# Side-chain chemistry in a minibinder against cofilin

A surface rich in aspartate and glutamate is a difficult one to bind, because its carboxylates are well solvated and a partner must make up for the water it displaces. This site on the actin-binding protein cofilin mixes such groups with a few nonpolar side chains, and the task is to fit a 78-residue minibinder to both. All structures and effects on binding described here come from computation, with no experimental measurement behind them.

Target sequence: MSRSGVAVADESMKAFNDLKLGKKYKFVLYGLNDSKTEIIVKETSDAQDYDAFLEKLPEDDCLYAVYDFEYEIGGNEGKRSKIIFYTWSPDTAPVRAKMVYASSKDALRRALNGVSTDIQGTDFSEVAYESVLDRVSKGAGSH

Starting binder sequence: NEEEDEKEIRRDRFRKKILEAIEEFMKRKGYRNPKKVRRFIRILERLAKKMKDPGTKKEVRKALERARKILKELEKEQ

Folding the sequences together gives this model.
């Protein structure tokens, strides 16, 4: 019986806090270690271009990510930022990876305080800048 | 310079992957949500501005024309 499930590495929490509180990183990429027992940091970056983040998402494997997403409201010079959590699970990833990452998501997500928006991505159009902007600027279900 | 050119080539390769994802979605699914098609149009418009490779840029513009046509048909059906 797997009571504890996957653990979250101390460095994973440190990297998130460096992004959220220290503004040290623009994004953090997470994944499972080789034994699938722990969620670890795969990469951190302060690159400001959203396309730089998208380039890091593998076409044939799964990841989680957090991104400090800045955007403007209606062009009135008000800038906002929101922390986005991504579950990246492309259709071409191995089925077992998709299953393991889906079942491990809550362990990481519950540990990340201050995430405002969750995005499930299965192809690049779902995580494109315009897709994320729609989510954060209008709120879900806007009519 | 050569480093800037290499970065732009890498970015164009990635932009092509975004184009391919949109085209595959529109081709595989009979899903015809006007809001999603409008989003694809915005993505394609940005790609058309940023893409440097002429051949791929032309592909983006063709996909944009197709998406606009689809949107127009969907709005008539409302």
């Amino acid at each position: 019986m797997s009571r504890s499930g996957v653990a979250v590495a101390d460095e994973s929490m440190k990297a998130f806090n460096d992004l959220k509180l220290g503004k040290k990183y623009k994004f953090v990429l997470y994944g499972l270690n080789d034994s699938k027992t722990e969620i670890i940091v795969k990469e951190t970056s302060d690159a400001q271009d959203y396309d730089a983040f998208l380039e890091k998402l593998p076409e044939d494997d799964c990841l989680y990510a957090v991104y400090d997403f800045e955007y403007e409201i209606g062009g009135n010079e008000g800038k906002r930022s929101k922390i986005i959590f991504y579950t990246w699970s492309p259709d071409t990833a191995p089925v077992r990876a998709k299953m393991v990452y889906a079942s491990s998501k809550d362990a990481l997500r519950r540990a990340l305080n201050g995430v405002s928006t969750d995005i499930q991505g299965t192809d690049f159009s779902e995580v494109a800048y315009e897709s994320v902007l729609d989510r954060v600027s209008k709120g879900a279900g806007s009519h | 310079n050569e480093e800037e050119d290499e970065k732009e080539i890498r970015r164009d390769r990635f932009r092509k992957k975004i184009l391919e994802a949109i085209e595959e979605f529109m081709k595989r699914k009979g899903y015809r949500n006007p809001k999603k098609v409008r989003r694809f149009i915005r993505i394609l418009e940005r790609l058309a501005k940023k893409m440097k490779d002429p051949g791929t840029k032309k592909e983006v513009r063709k996909a944009l024309e197709r998406a606009r046509k689809i949107l127009k048909e969907l709005e008539k059906e409302q």

At the outset, the binder's first helix lies against target Leu54, Glu55, Glu59, Asp123 and Phe124. Its second helix reaches target Asp51 and the stretch from Ala128 to Asp134. Each step modifies the template, meaning the best design up to that point.

## Step 1. Ile43Lys + Arg46His + Lys50His

This variant is predicted to engage the target far less strongly than the template, and no reliable pose emerges. In the template, binder Ile43 rests against target Ala128 and Glu130, Arg46 pairs with target Asp51 and Glu130, and Lys50 also pairs with Asp51. Histidine, short and mostly neutral, probably cannot maintain these salt bridges, although the three changes cannot be separated.

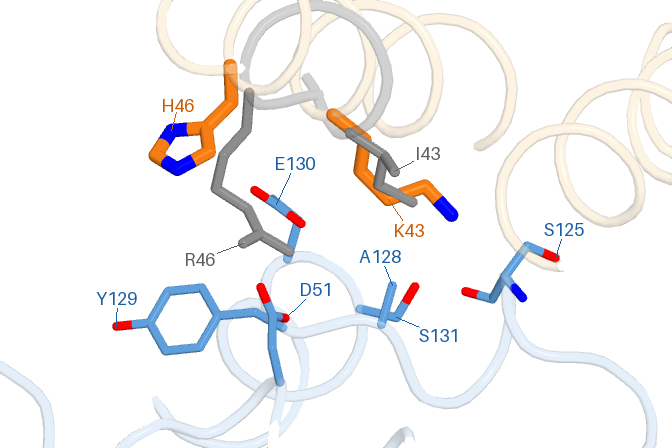
Arg46His and Ile43Lys are laid onto the earlier pose near target Asp51, Ala128 and Glu130, with old side chains gray, new ones orange and target residues blue. These views use one predicted model apiece and draw its polar contacts as dashes; the text follows the consensus of the predictions, so the two can differ.

## Step 2. Phe14Ser

Phe14Ser boosts predicted affinity and is carried forward. The phenylalanine touches target Leu54, Glu55 and Phe124, whereas serine reaches only Leu54. Binder Ile18 gains contact with target Ala128, while binder Arg46 and Lys50 lose their salt bridges to target Asp51. Removing the ring may let the helix settle differently, but the contacts alone do not explain the gain.

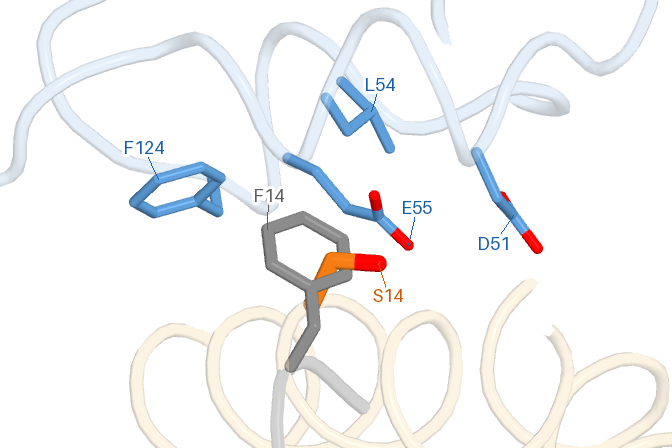
Phe14Ser is shown with target Leu54, Glu55 and Phe124.

## Step 3. Arg46Tyr

With Arg46Tyr, the binder is expected to bind much more weakly, and it cannot be placed with confidence. The arginine lies against target Tyr129 and forms a salt bridge with Glu130. Tyrosine offers bulk but no positive charge, which plausibly accounts for the loss.

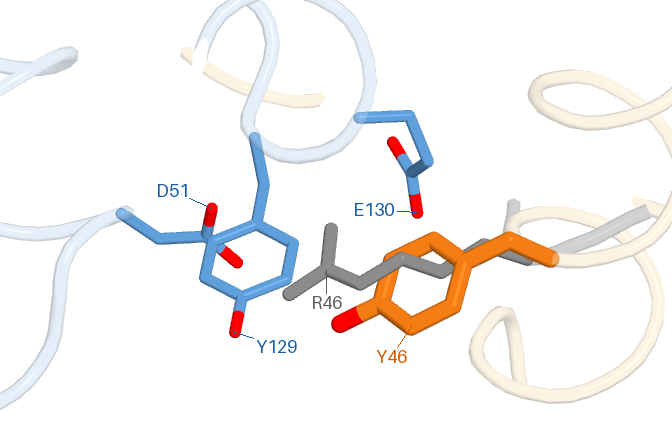
Arg46Tyr is laid onto the earlier pose beside target Asp51, Tyr129 and Glu130.

## Step 4. Arg13Lys + Lys17Leu

The computed effect on affinity is beneficial, and both changes enter the template. Binder position 13 makes no persistent contact before or after. Leu17 keeps the lysine's contacts with target Glu59 and Phe124 but gives up the salt bridge to Glu59. A nonpolar side chain may better suit the neighboring aromatic ring, though neither change is tested alone.

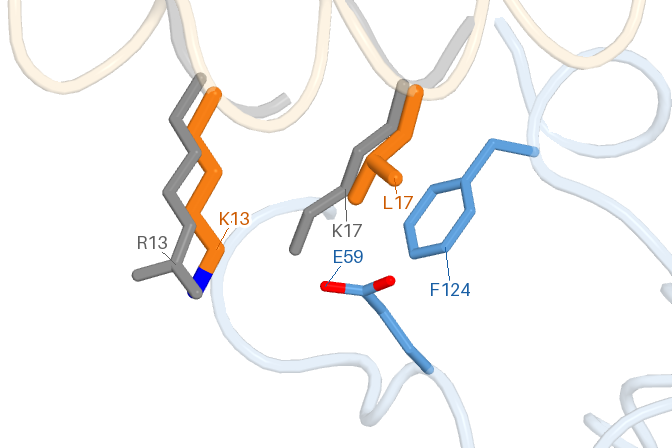
Lys17Leu and Arg13Lys are shown with target Glu59 and Phe124.

## Step 5. Arg42Met

The Arg42Met variant engages the target far less strongly than the template in the model. Methionine touches target Glu130 but cannot replace the arginine's salt bridge to Asp134. New contacts elsewhere, binder Lys13 with target Glu59 and binder Ala21 with target Ser125, do not compensate, which suggests that charge matters at position 42.

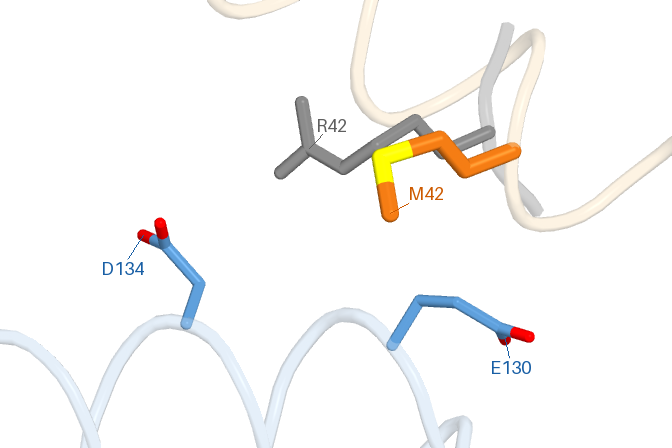
Arg42Met is shown with target Glu130 and Asp134.

## Step 6. Phe40Ile

Phe40Ile severely compromises predicted affinity. The phenylalanine only grazes target Ser125, and isoleucine makes no lasting contact. So small a difference does not explain the penalty; the ring may help support the binder's own structure.

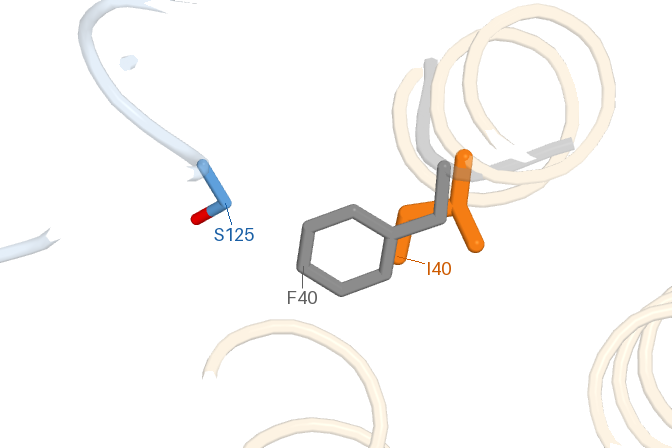
Phe40Ile is shown with target Ser125.

## Step 7. Arg39Tyr

A binder carrying Arg39Tyr is expected to bind far more weakly, and its placement becomes uncertain. Arg39 lies against target Ser131 and pairs with Asp134, although it is also close to the like charge of Lys138. Losing the salt bridge apparently outweighs any relief from that repulsion.

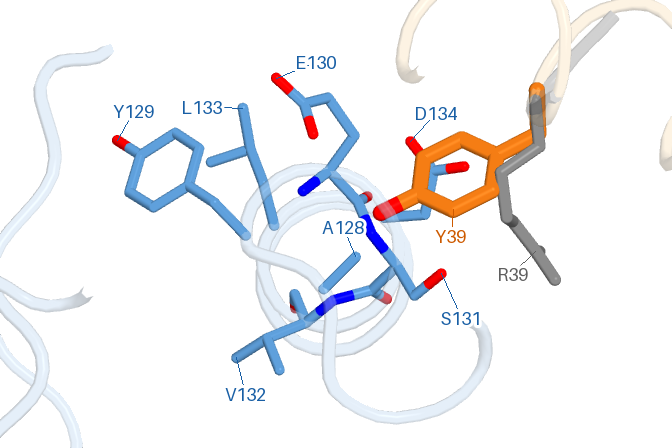
Arg39Tyr is laid onto the earlier pose along target Ala128 to Asp134.

## Step 8. Arg15Gln + Arg46Ser

The predicted effect of this pair is strongly detrimental, with no dependable pose. In the current template both arginines form salt bridges with target Asp51, and Arg46 also pairs with target Glu130. The neutral replacements probably leave these carboxylates without adequate partners, but the share of each change is unresolved here.

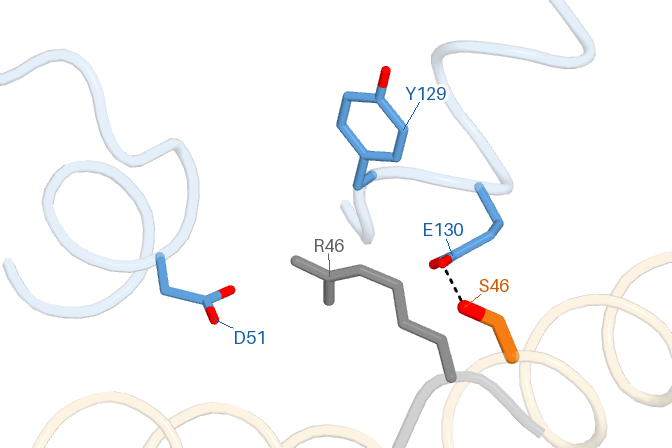
Arg46Ser is shown with target Asp51, Tyr129 and Glu130.

## Step 9. Arg11Ile + Ile18Leu

This variant is computed to engage the target much less strongly than the template and finds no well-defined position. Binder Arg11 pairs with target Asp49 and touches Asp51, while binder Ile18 covers target Phe124 and Ala128. The lost charge, the altered branching over this nonpolar patch, or both could be responsible.

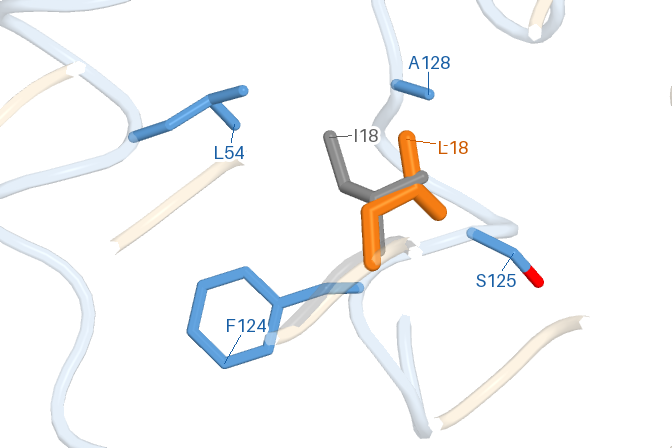
Ile18Leu is laid onto the earlier pose near target Leu54, Phe124 and Ala128.

## Step 10. Ser14Ala + Lys35Ser + Arg42Val

Together these changes sharply compromise modelled affinity. Ala14 adds target Glu55 to the existing Leu54 contact, and Ser35 removes a positive charge near target Lys138. Val42, however, merely touches target Glu130, and the salt bridge to Asp134 is gone. Step 5 makes this loss the likeliest cause.

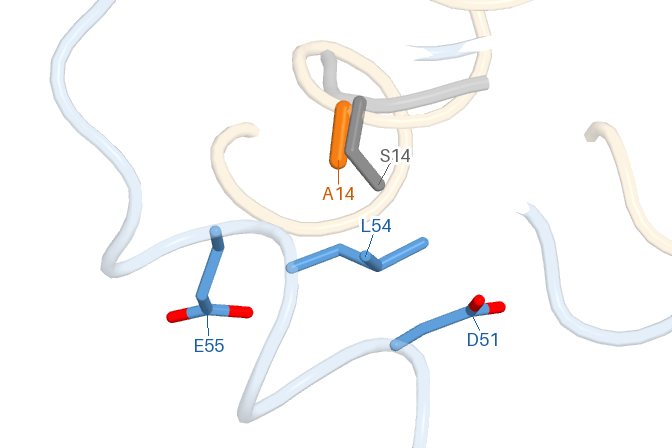
Ser14Ala is shown with target Asp51, Leu54 and Glu55.

## Step 11. Arg46Phe

With Arg46Phe, the binder is predicted to bind far less strongly. The salt bridges to target Asp51 and Glu130 disappear, and the binder adopts a different pose, with Phe46 against target Leu54, Glu55 and Phe124. The ring finds nonpolar partners only in this rearranged complex, suggesting that the arginine helps fix the original orientation.

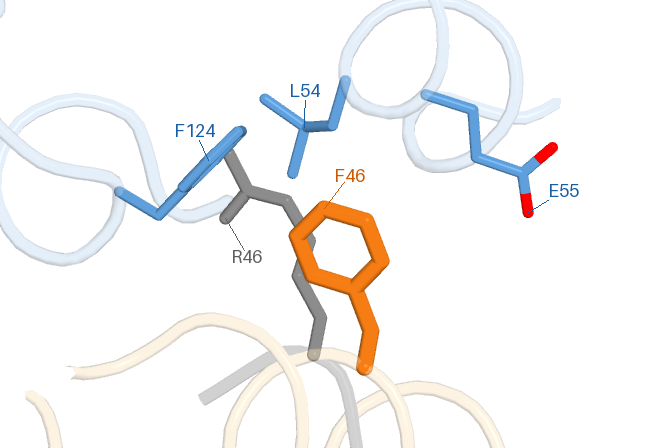
Arg46Phe is shown near target Leu54, Glu55 and Phe124, with the old binder laid onto the new pose.

## Step 12. Arg46Tyr

Repeated on the current template, Arg46Tyr again has a strongly detrimental effect on computed affinity and yields no trustworthy pose. Here the arginine bridges target Asp51 and Glu130. The tyrosine hydroxyl can donate a hydrogen bond, but that appears a poor substitute for a cation between carboxylates.

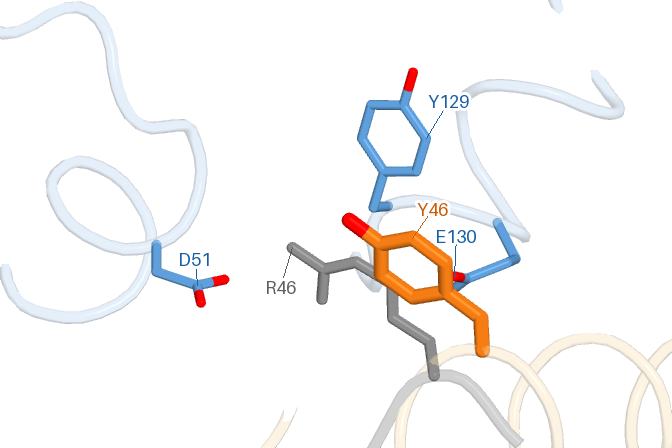
Arg46Tyr is laid onto the earlier pose near target Asp51, Tyr129 and Glu130.

## Step 13. Arg15Gln

The Arg15Gln variant is predicted to engage the target far less strongly than the template. Glutamine loses the salt bridge to target Asp51 and makes no sustained contact, and binder Arg11 also loses its pairing with target Asp49. Binder Arg10 now touches target Ala52 and binder Ser14 hydrogen-bonds to Asp51, without making up the deficit. This change could therefore have caused the large loss in step 8 even on its own.

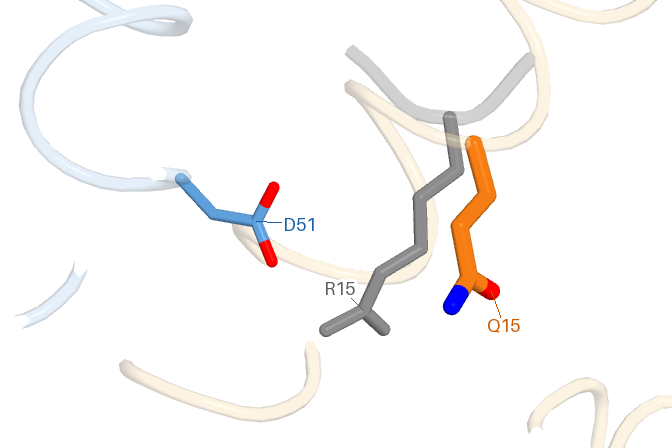
Arg15Gln is shown with target Asp51.

## Step 14. Arg11Lys + Ser14Val + Phe40Tyr

This combination boosts predicted affinity and becomes the template. Lys11 preserves the salt bridge to target Asp49 and the contact with Asp51, and adds Ala52. Val14 reaches target Leu54, Glu55 and Phe124, recovering the starting phenylalanine's contacts with less bulk. Tyr40 still only brushes target Ser125, and binder Arg46 loses its salt bridge to target Glu130. Closer packing along the first helix is a plausible explanation, but no single change can be credited.

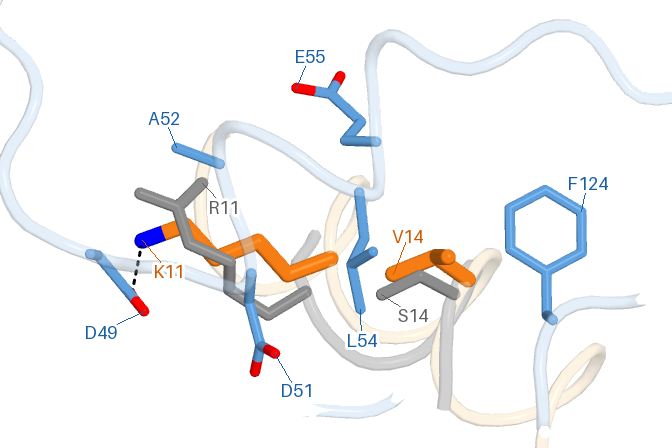
Arg11Lys and Ser14Val are shown with target Asp49, Asp51, Ala52, Leu54, Glu55 and Phe124.

## Step 15. Lys13Asn + Ile18Trp + Ala21Tyr

With these changes, the binder is expected to bind much more weakly, and no credible pose is obtained. In the template, Lys13 just reaches target Glu59, Ile18 meets target Phe124 and Ala128, and Ala21 meets target Asp123. Large rings at the latter two positions may crowd the interface, although their separate effects are unknown.

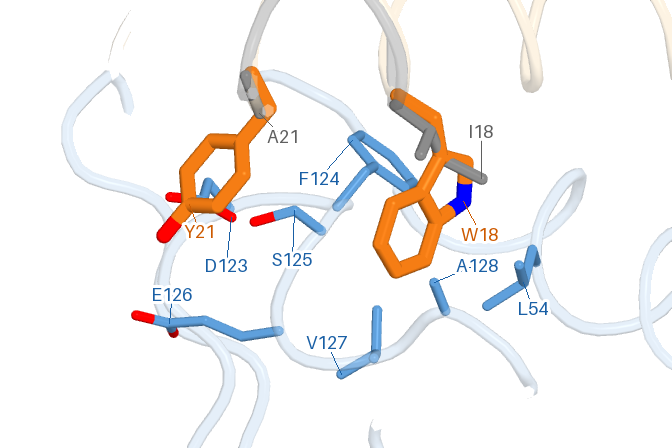
Ile18Trp and Ala21Tyr are laid onto the earlier pose near target Leu54 and Asp123 to Ala128.

## Step 16. Leu17Thr + Arg42Val + Arg46Gln

The modelled effect on affinity is strongly detrimental, and the binder takes up another pose. Thr17 moves from target Glu59 and Phe124 to Glu130, while Val42 skims Glu59 and Phe124. Gln46 touches target Asp123 and hydrogen-bonds to the backbone of Phe124 and Ser125. The arginines' salt bridges to target Asp134 and Asp51 are lost, which probably releases the second helix from its place.

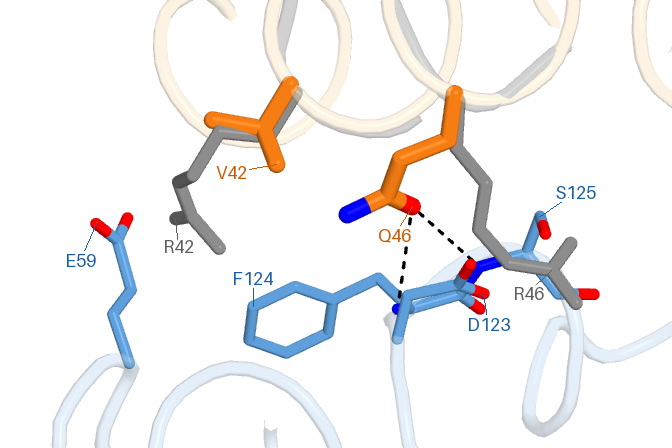
Arg46Gln and Arg42Val are shown near target Glu59, Asp123, Phe124 and Ser125, with the old binder laid onto the new pose.

## Step 17. Val14Leu

The Val14Leu variant is predicted to engage the target about as strongly as the template, so valine stays. Leucine retains target Leu54 and Phe124 and exchanges Glu55 for Asp51. Binder Ala21 and Tyr40 gain contact with target Ser125, the tyrosine through a hydrogen bond, and binder Glu8 no longer lies near the like charge of target Asp49. Binder Lys11 loses contact with target Asp51 and Ala52, and the gains and losses seem to cancel.

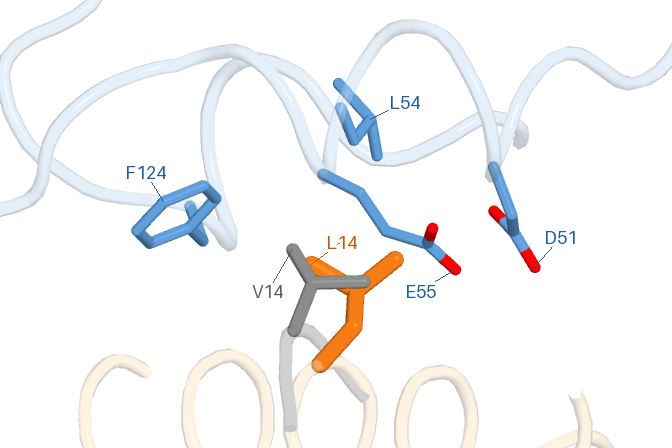
Val14Leu is shown with target Asp51, Leu54, Glu55 and Phe124.

## Step 18. Ile43Glu

Ile43Glu boosts computed affinity and is retained. Glutamate keeps the isoleucine's contacts with target Ala128 and Glu130 and adds a hydrogen bond to the Glu130 backbone. A carboxylate can thus suit an acidic surface, presumably by accepting a bond from a main-chain amide. Binder Ala21 and Tyr40 also engage target Ser125, including the tyrosine hydrogen bond. Those contacts brought no net gain in step 17, so the backbone bond is the likelier reason.

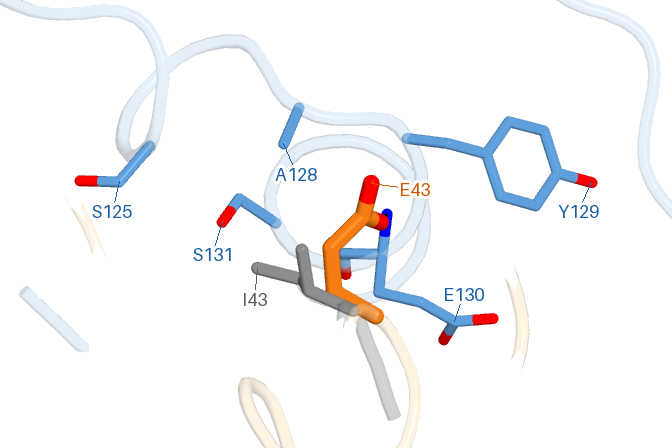
Ile43Glu is shown with target Ser125 and Ala128 to Ser131.

## The resulting design

The best design is the product of step 18. It differs from the start by Arg11Lys + Arg13Lys + Phe14Val + Lys17Leu + Phe40Tyr + Ile43Glu, has a confidently modelled interface, and is predicted to bind far more strongly.

Final binder sequence: NEEEDEKEIRKDKVRKLILEAIEEFMKRKGYRNPKKVRRYIRELERLAKKMKDPGTKKEVRKALERARKILKELEKEQ

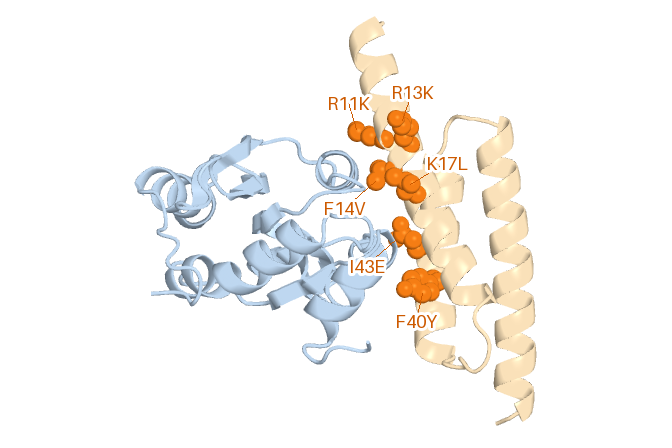
The final complex shows the target in pale blue and the binder in pale orange, with side chains that differ from the start as orange spheres.

## What this site asks of a binder

The predictions favor arginine at binder positions 15 and 46, facing target Asp51, and at 39 and 42, facing target Asp134 and Glu130. Each has a neutral replacement that alone greatly weakens predicted binding. Binder Lys11 and Arg10 extend the charge pairing to target Asp49 and Glu55, although their individual contributions are not established.

Around target Leu54, Phe124 and Ala128, the favored designs carry modest aliphatic side chains: valine or leucine at binder position 14, leucine at 17 and isoleucine at 18, with alanine nearby at 21. Serine also outperforms phenylalanine at 14, so limited bulk may matter more there than hydrophobicity. On the second helix, the predictions favor an aromatic residue at 40, near target Ser125, and glutamate at 43, where it can reach the target backbone.

They argue against neutralizing the four central arginines or placing isoleucine at 40 and, less certainly, against large rings at 18 and 21.